# Varying a nanobody against an HxlR family regulator

The target is a bacterial transcriptional regulator of the HxlR family.

Target sequence: MHCISYVNCTIGYPGAMPSPGETWPECGVARFLTLLDGPWATLIVRELLHGPLRFSELKDALPGVSAHTLTNRLRRFETYGIVTRSVYAEVPPRVVYELTEVGQGLSVVLDAMNTWALSVPRATGDDAVPLASSCDPAPPVRAV

Starting nanobody, numbered sequentially along the chain: EVQLVESGGGLVQAGGSLRLSCVASGITVDELDVAWYRQPPGNERDWVATILESRTNYADSVKGRFTVSRDNAKNTLYLQMNSLEPEDTATYYCWDFERDIWGQGTLVTVSS

Computed backbone of the complex, before any changes:
């Protein structure tokens, strides 16, 4: 799947099927879904957009997340350069998680998600989705 | 669920040696950063040592006598204690300071 933009994903060359042994071009939308899967990934980013946090502060801000889940998500984010884990040599040591410049770029994505979700017509009756608490405005994305 | 279980405590003569174990479950030990603490009878917990990725730090009172290490095959952290003194008598704990998870502790008694 080849994506020229988020709405213009095409299957590679004419014929639509790759030859045996060839790989499809990477799709940014598909990659995003792989990087930010599950209910906790975007919520972790939302909390870290407010500044650096310790593991316990993240866990307290996300009621219901297990330590195992939070550990795995943060490790994945560190592997992909979305989050840095800083260790300060104190007694006991202090460990802090912070979004990288790449991770800060998700503020624009989360802002767009919020705006779009709030524009979806409200269903009536049993299918109505209750309004969640408001989100703070995302910090400005650094121009590069 | 992340859990830590200490073992290896016991009674030892002054000048002797003892090795404590901290077995981890729910997380691999190569990803685990741990502090060893000890609580002497009737006192507060005192810091002993930290193992942080590949770095180790020790309290001045134990430096040169105590060594921390990892055994990835057994998913275990060790505290090797040499040249033990009666002042080393305490309950020893391993603590995942990032996740705030403590073991139950293991008692070490050093007789004079």
């Amino acid at each position: 799947m080849h994506c020229i933009s988020y709405v213009n994903c095409t299957i590679g060359y004419p014929g639509a099927m790759p030859s045996p042994g060839e790989t499809w071009p990477e799709c940014g939308v598909a990659r995003f879904l792989t990087l930010l899967d599950g209910p906790w990934a975007t919520l972790i980013v939302r909390e870290l957009l407010h500044g650096p946090l310790r593991f316990s502060e993240l866990k307290d801000a996300l009621p219901g997340v297990s330590a195992h889940t939070l550990t795995n998500r943060l490790r994945r984010f560190e592997t992909y350069g979305i989050v840095t884990r800083s260790v300060y040599a104190e007694v006991p040591p202090r460990v802090v998680y912070e979004l990288t410049e790449v991770g800060q770029g998700l503020s624009v994505v989360l802002d767009a998600m919020n705006t779009w979700a709030l524009s979806v017509p409200r269903a009536t009756g049993d299918d109505a989705v209750p309004l969640a608490s408001s989100c703070d405005p995302a910090p400005p994305v650094r121009a590069v | 669920e992340v859990q830590l279980v200490e073992s290896g405590g016991g009674l030892v003569q002054a000048g002797g040696s003892l090795r404590l174990s901290c077995v981890a479950s729910g997380i691999t030990v190569d990803e685990l950063d741990v502090a060893w603490y000890r609580q002497p009878p009737g006192n507060e917990r005192d810091w002993v040592a930290t193992i942080l990725e590949s770095r180790t730090n020790y309290a001045d009172s134990v430096k040169g006598r105590f060594t921390v290490s990892r055994d990835n095959a057994k998913n275990t952290l060790y505290l090797q204690m040499n040249s033990l003194e009666p002042e080393d008598t305490a309950t020893y704990y391993c603590w995942d300071f990032e996740r705030d998870i403590w073991g139950q502790g293991t008692l070490v008694t050093v007789s004079s």

All structures and outcomes here came from computer prediction, and none was measured in an experiment.

## 1. Glu53 to Leu

Swapping the nanobody's Glu53 to Leu, in CDR2, had a positive predicted effect. The glutamate had formed a salt bridge with target Arg85, whereas the leucine made no lasting contact. Elsewhere, binder Phe97 gained contact with target Val87. Binder Asp33 and Glu98 also paired with Arg85, so the lost bridge may have been redundant. This variant became the baseline.

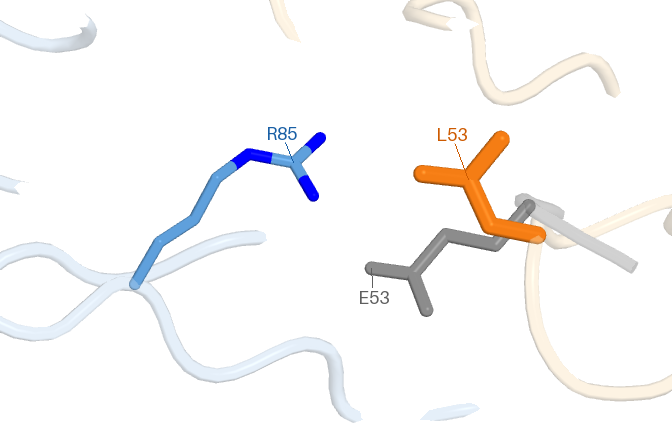
Glu53 to Leu beside target Arg85, with the old side chain gray, the new one orange and target residues blue. Here and below, any dashes link polar atoms that lie close in one sampled model; some don't hold up in repeat predictions, and the text doesn't count them.

## 2. Ala35 to Ile

Ala35 to Ile, in CDR1, came out behind in the prediction and was dropped. The alanine had only grazed target Pro93. The isoleucine pressed against neighboring Pro92, while binder Phe97 lost its contact with target Val87. The added bulk may have disturbed a more useful fit nearby.

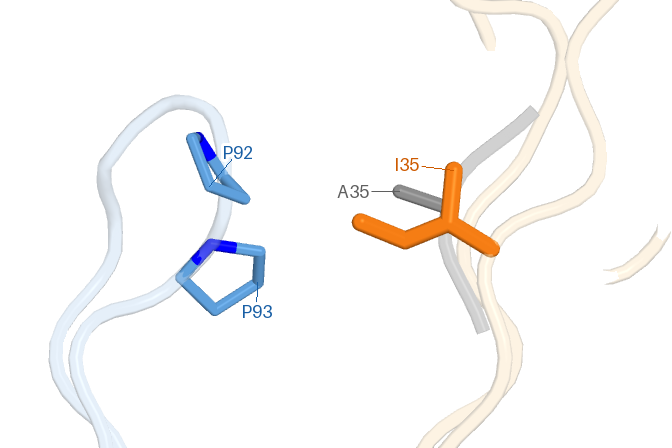
Ala35 to Ile, with target Pro92 and Pro93.

## 3. Phe97 to Trp

With Phe97 swapped to Trp in CDR3, the predicted effect was strongly negative. The phenylalanine had rested against target Val87, Pro93 and Val95, a nonpolar patch formed by strand and loop residues. The variant could not be placed reliably, perhaps because the larger ring did not fit there. The baseline kept Phe97.

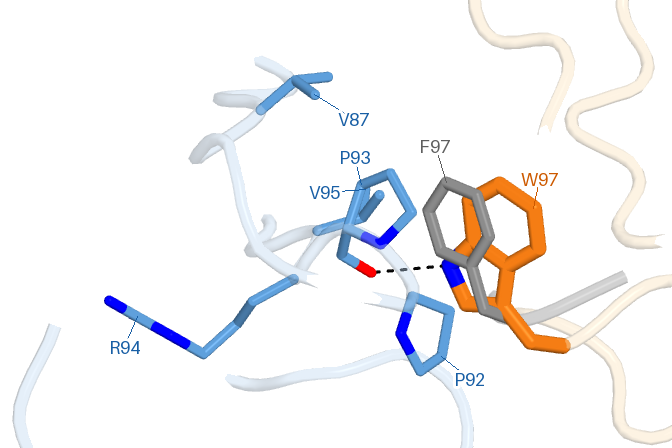
Phe97 to Trp, with target Val87 and Pro92 through Val95.

## 4. Asp33 to Leu

The variant carrying Asp33 to Leu, in CDR1, came out ahead in the prediction and became the baseline. It traded a salt bridge to target Arg85 for hydrophobic contact with Val87 on the same strand. Binder Trp95 now reached target Pro93, and Phe97 reached target Arg94, although binder Leu52 loosened from Val87 and Glu98 left target Phe55. The leucine plausibly extended the nonpolar cluster around Phe97, while Glu98 still supplied a charge partner for Arg85.

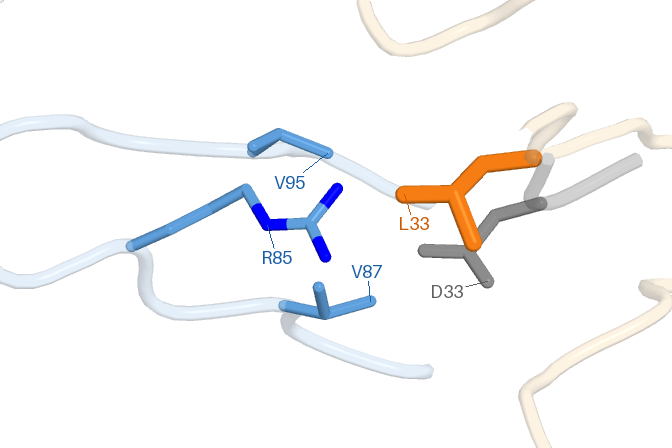
Asp33 to Leu, with target Arg85, Val87 and Val95.

## 5. Phe97 to Ala

Phe97 to Ala put the design far behind in the prediction, and the swap was discarded. The ring had spanned target Val87, Pro93, Arg94 and Val95, but the methyl group reached only Pro93. Binder Trp95 also lost Pro93. Alanine appeared too small to cover this patch or support its neighbors.

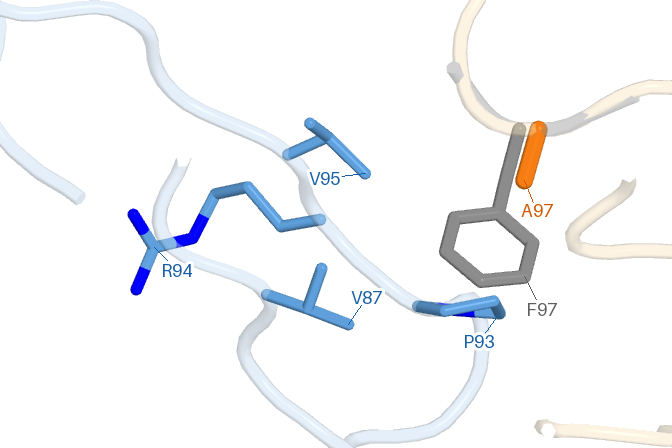
Phe97 to Ala, with target Val87, Pro93, Arg94 and Val95.

## 6. Ala35 to His

Ala35 to His had a large negative effect in the prediction, leaving the baseline unchanged. Alanine had sat at the fringe of target Pro93, and with histidine no dependable binding arrangement emerged. As with isoleucine, there may have been too little room, and a polar ring could be a further burden beside proline.

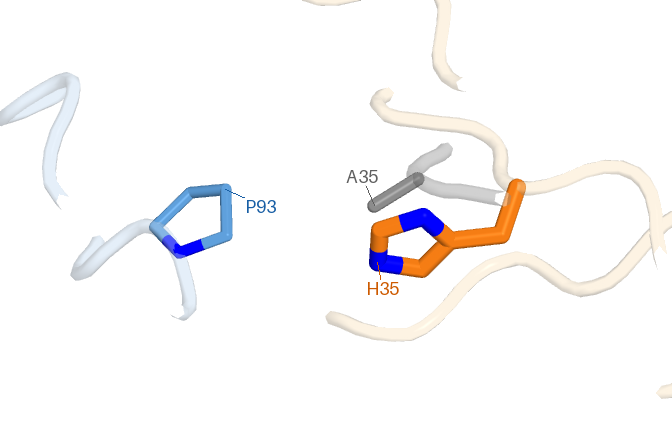
Ala35 to His, with target Pro93.

## 7. Asp100 to Ser

For Asp100 to Ser, in CDR3, the predicted effect was sharply negative, so the aspartate stayed. It had merely brushed target Ser56, yet without it the nanobody's position became uncertain. So faint a contact did not explain the result.

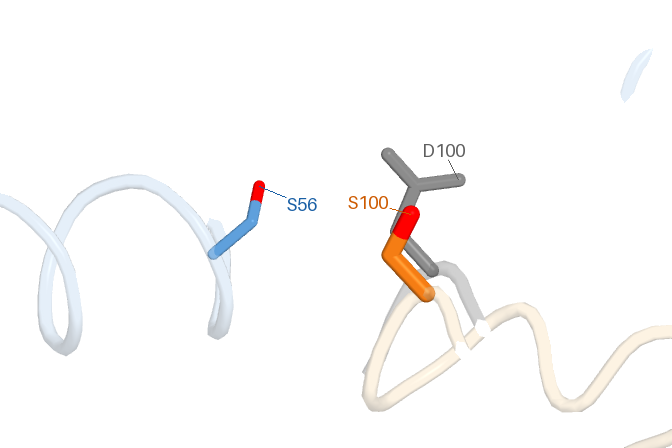
Asp100 to Ser, with target Ser56.

## 8. Leu33 to Val and Leu52 to Thr

Together, Leu33 to Val in CDR1 and Leu52 to Thr in CDR2 came out far behind in the prediction. Leu33 had lain against target Val87, with Leu52 skimming Val87 and Ala89. The variant yielded no trustworthy complex. Shortening both side chains may have uncovered this nonpolar surface, but neither swap could be blamed individually. Both leucines remained.

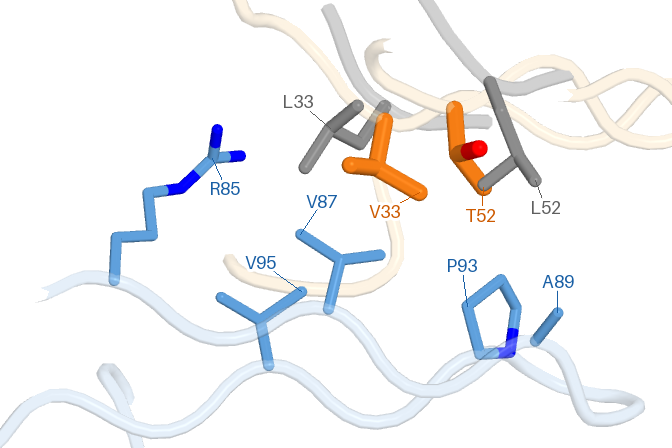
Leu33 to Val and Leu52 to Thr, with target Arg85, Val87, Ala89, Pro93 and Val95.

## 9. Glu98 to Ile

Swapping Glu98 to Ile in CDR3 was strongly negative in the prediction and was not kept. The glutamate had formed a salt bridge with target Arg85, leaned on Val95 and Tyr97, and hydrogen bonded to that tyrosine. Isoleucine can make neither polar interaction, which likely explains why the model could not settle on a placement.

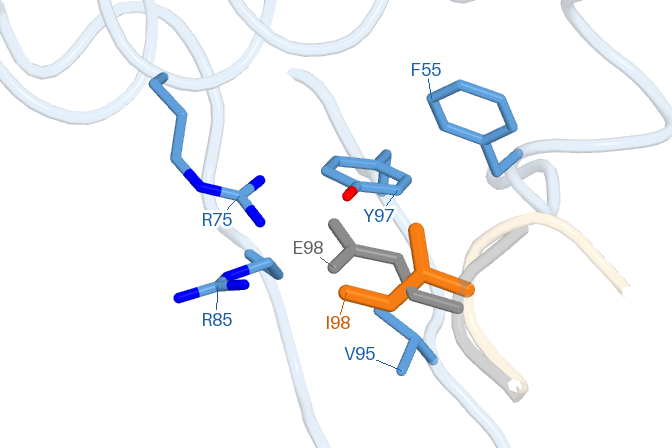
Glu98 to Ile, laid onto the baseline's pose, with target Phe55, Arg75, Arg85, Val95 and Tyr97.

## 10. Asp100 to Gly

The Asp100 to Gly variant also fell far behind in the prediction and was set aside. As with serine, its placement was unreliable, and the slight touch on target Ser56 offered no explanation. The aspartate might instead help hold CDR3 in shape, though that remained a guess.

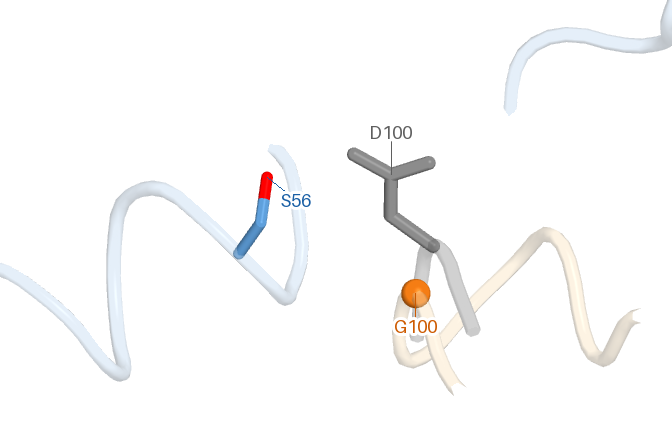
Asp100 to Gly, with target Ser56.

## 11. Ile27 to Pro and Asn57 to Ile

Ile27 to Pro in CDR1, combined with Asn57 to Ile in CDR2, came out ahead in the prediction. Position 27 had no persistent target contact before or after, and position 57 stayed in marginal contact with target Ala89. Proline can stiffen a loop and isoleucine suits a nonpolar neighbor, but the contacts did not account for the gain, and neither swap was tried alone. Both entered the baseline.

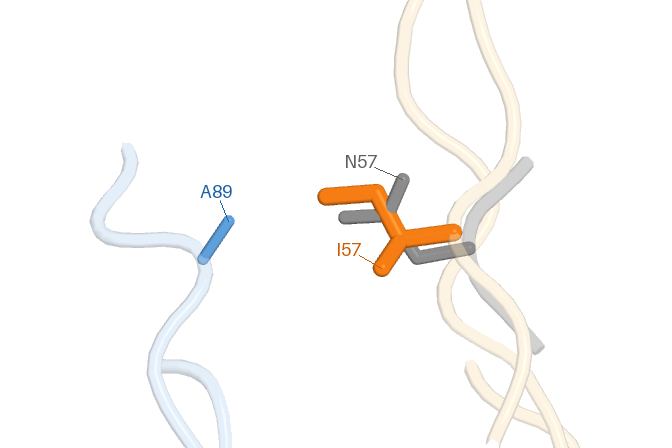
Asn57 to Ile, with target Ala89.

## 12. Ala35 to Val

The predicted effect of Ala35 to Val was negative, and alanine was retained. Valine made fuller contact with target Pro93, and binder Glu31 gained a salt bridge with target Arg75. Those gains did not explain the decline. Still, every larger residue tried at position 35 had fared worse, suggesting limited space.

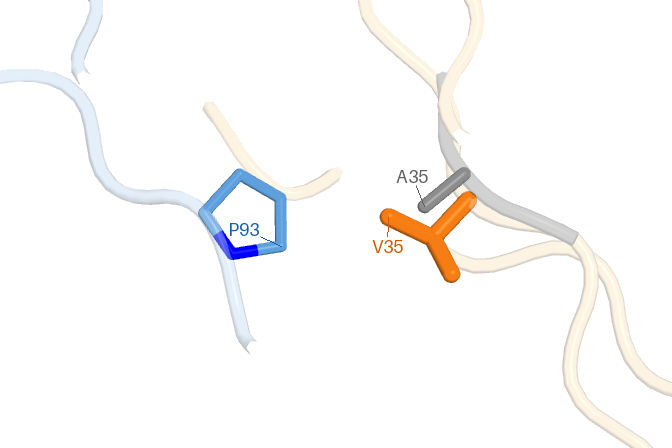
Ala35 to Val, with target Pro93.

## 13. Asp30 to Ser

Asp30 to Ser, in CDR1, came out about level in the prediction. Neither side chain engaged the target consistently, so the charge here seemed to matter little. The baseline kept Asp30.

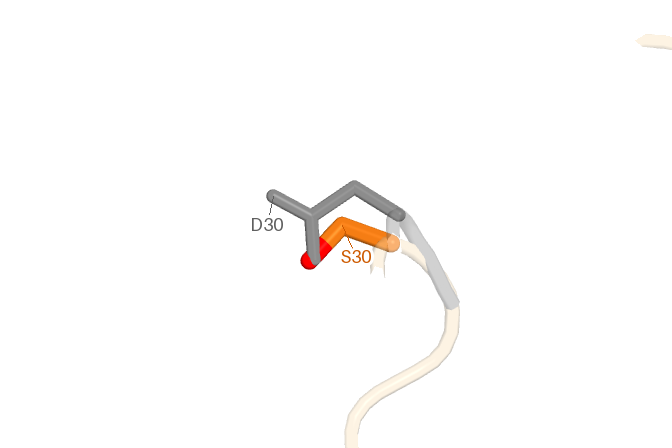
Asp30 to Ser, with no target residue near enough to draw.

## 14. Leu33 to Met

With Leu33 to Met, the predicted effect was roughly neutral. Methionine preserved the contact with target Val87, although binder Phe97 lost touch with target Val87 and Arg94. Another hydrophobic side chain of similar size could apparently serve here, but with no clear gain, leucine stayed.

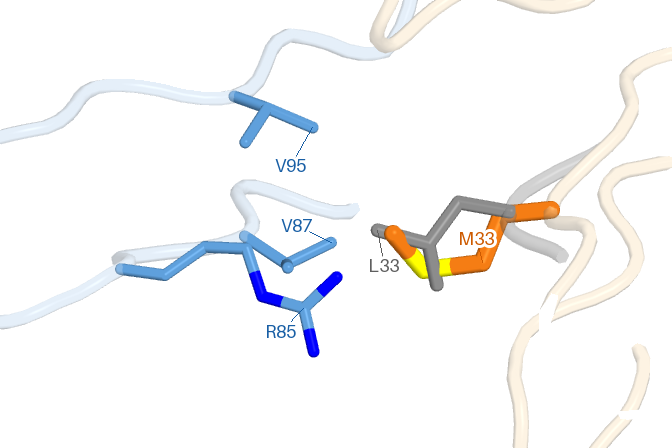
Leu33 to Met, with target Arg85, Val87 and Val95.

## 15. Phe97 to Asp

Phe97 to Asp landed far behind the baseline in the prediction and was rejected. The ring's contacts with target Val87, Pro93, Arg94 and Val95 gave way to an uncertain complex. A short, charged side chain probably suited this largely nonpolar patch poorly, despite the nearby arginine. Taken with tryptophan and alanine, the result suggested that both shape and hydrophobicity mattered.

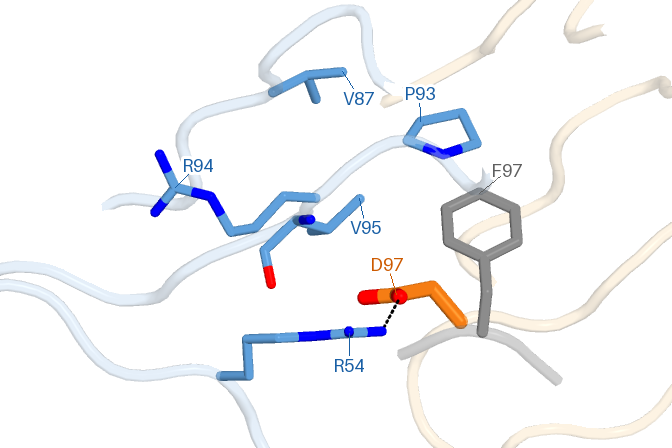
Phe97 to Asp, with target Arg54, Val87, Pro93, Arg94 and Val95.

## 16. Arg99 to Lys

The swap of Arg99 to Lys, in CDR3, had a negative predicted effect and was not carried forward. Both residues lay against target Phe55 and placed a positive charge near target Arg75. Lysine touched target Thr71 but lacked arginine's hydrogen bond to it, and binder Glu98 lost its close fit against target Tyr97. Arginine's broad guanidinium group seemed the better match for these helical residues.

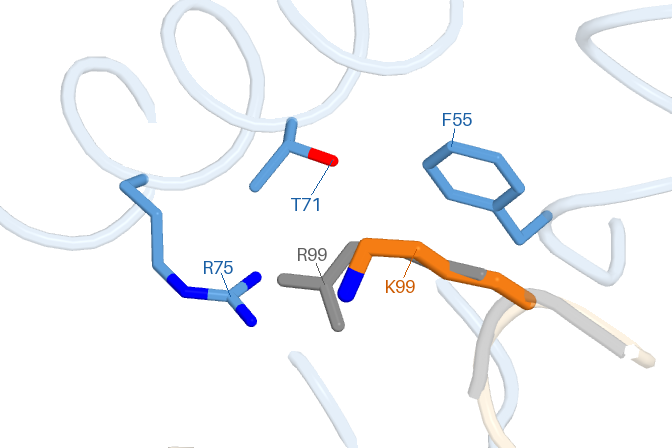
Arg99 to Lys, with target Phe55, Thr71 and Arg75.

## 17. Leu52 to Ile and Glu98 to Gln

Pairing Leu52 to Ile with Glu98 to Gln gave a strongly negative predicted effect, and neither was kept. Ile52 sat more snugly against target Val87 and Ala89. Glu98 had by now formed salt bridges with target Arg75 and Arg85. Glutamine managed a hydrogen bond to Arg85 and stayed against target Val95, but lost Arg75 and Tyr97. A new bridge from binder Glu31 to Arg85 did not compensate. The missing charge at position 98 was a plausible cause, consistent with Glu98 to Ile, though this variant did not isolate it.

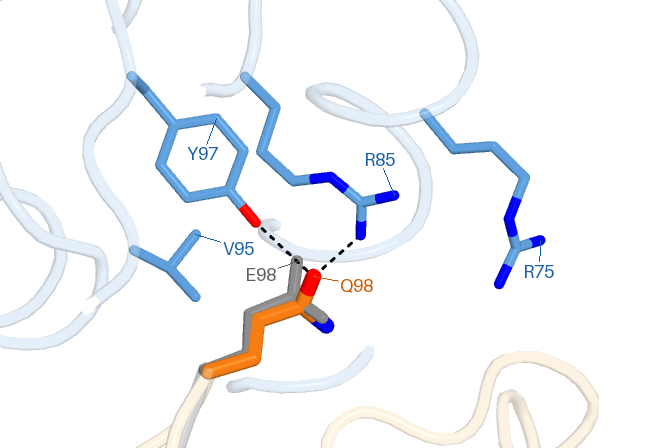
Glu98 to Gln, with target Arg75, Arg85, Val95 and Tyr97.

## What the predictions favor

The best design was variant 11, carrying Ile27 to Pro, Asp33 to Leu, Glu53 to Leu and Asn57 to Ile. It came out far ahead of the start in the prediction, with a moderately confident interface.

Final sequence: EVQLVESGGGLVQAGGSLRLSCVASGPTVDELLVAWYRQPPGNERDWVATILLSRTIYADSVKGRFTVSRDNAKNTLYLQMNSLEPEDTATYYCWDFERDIWGQGTLVTVSS

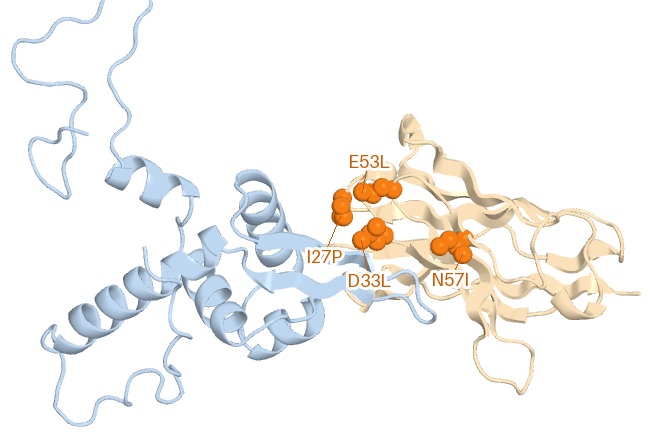
The final complex, with the target pale blue, the nanobody pale orange and side chains that differ from the start as orange spheres.

The predictions favored hydrophobic cover for the target's strands and the loop between them. Binder Phe97 lay across target Val87, Pro93, Arg94 and Val95, with leucine or methionine at position 33 also covering Val87. On the target loop, binder Trp47 met Val91, Thr50 met Pro93, and Trp95 met Pro92 and Pro93, though these binder positions were never varied.

Beside that patch, the predictions favored glutamate at binder position 98, facing target Arg75, Arg85 and Tyr97, and arginine at 99, facing target Phe55 and Thr71. Leucine was preferred over the extra acids at binder positions 33 and 53. The predictions argued against enlarging Ala35, replacing Phe97, removing the charge of Glu98, or trimming Asp100, however slight its contact with the target.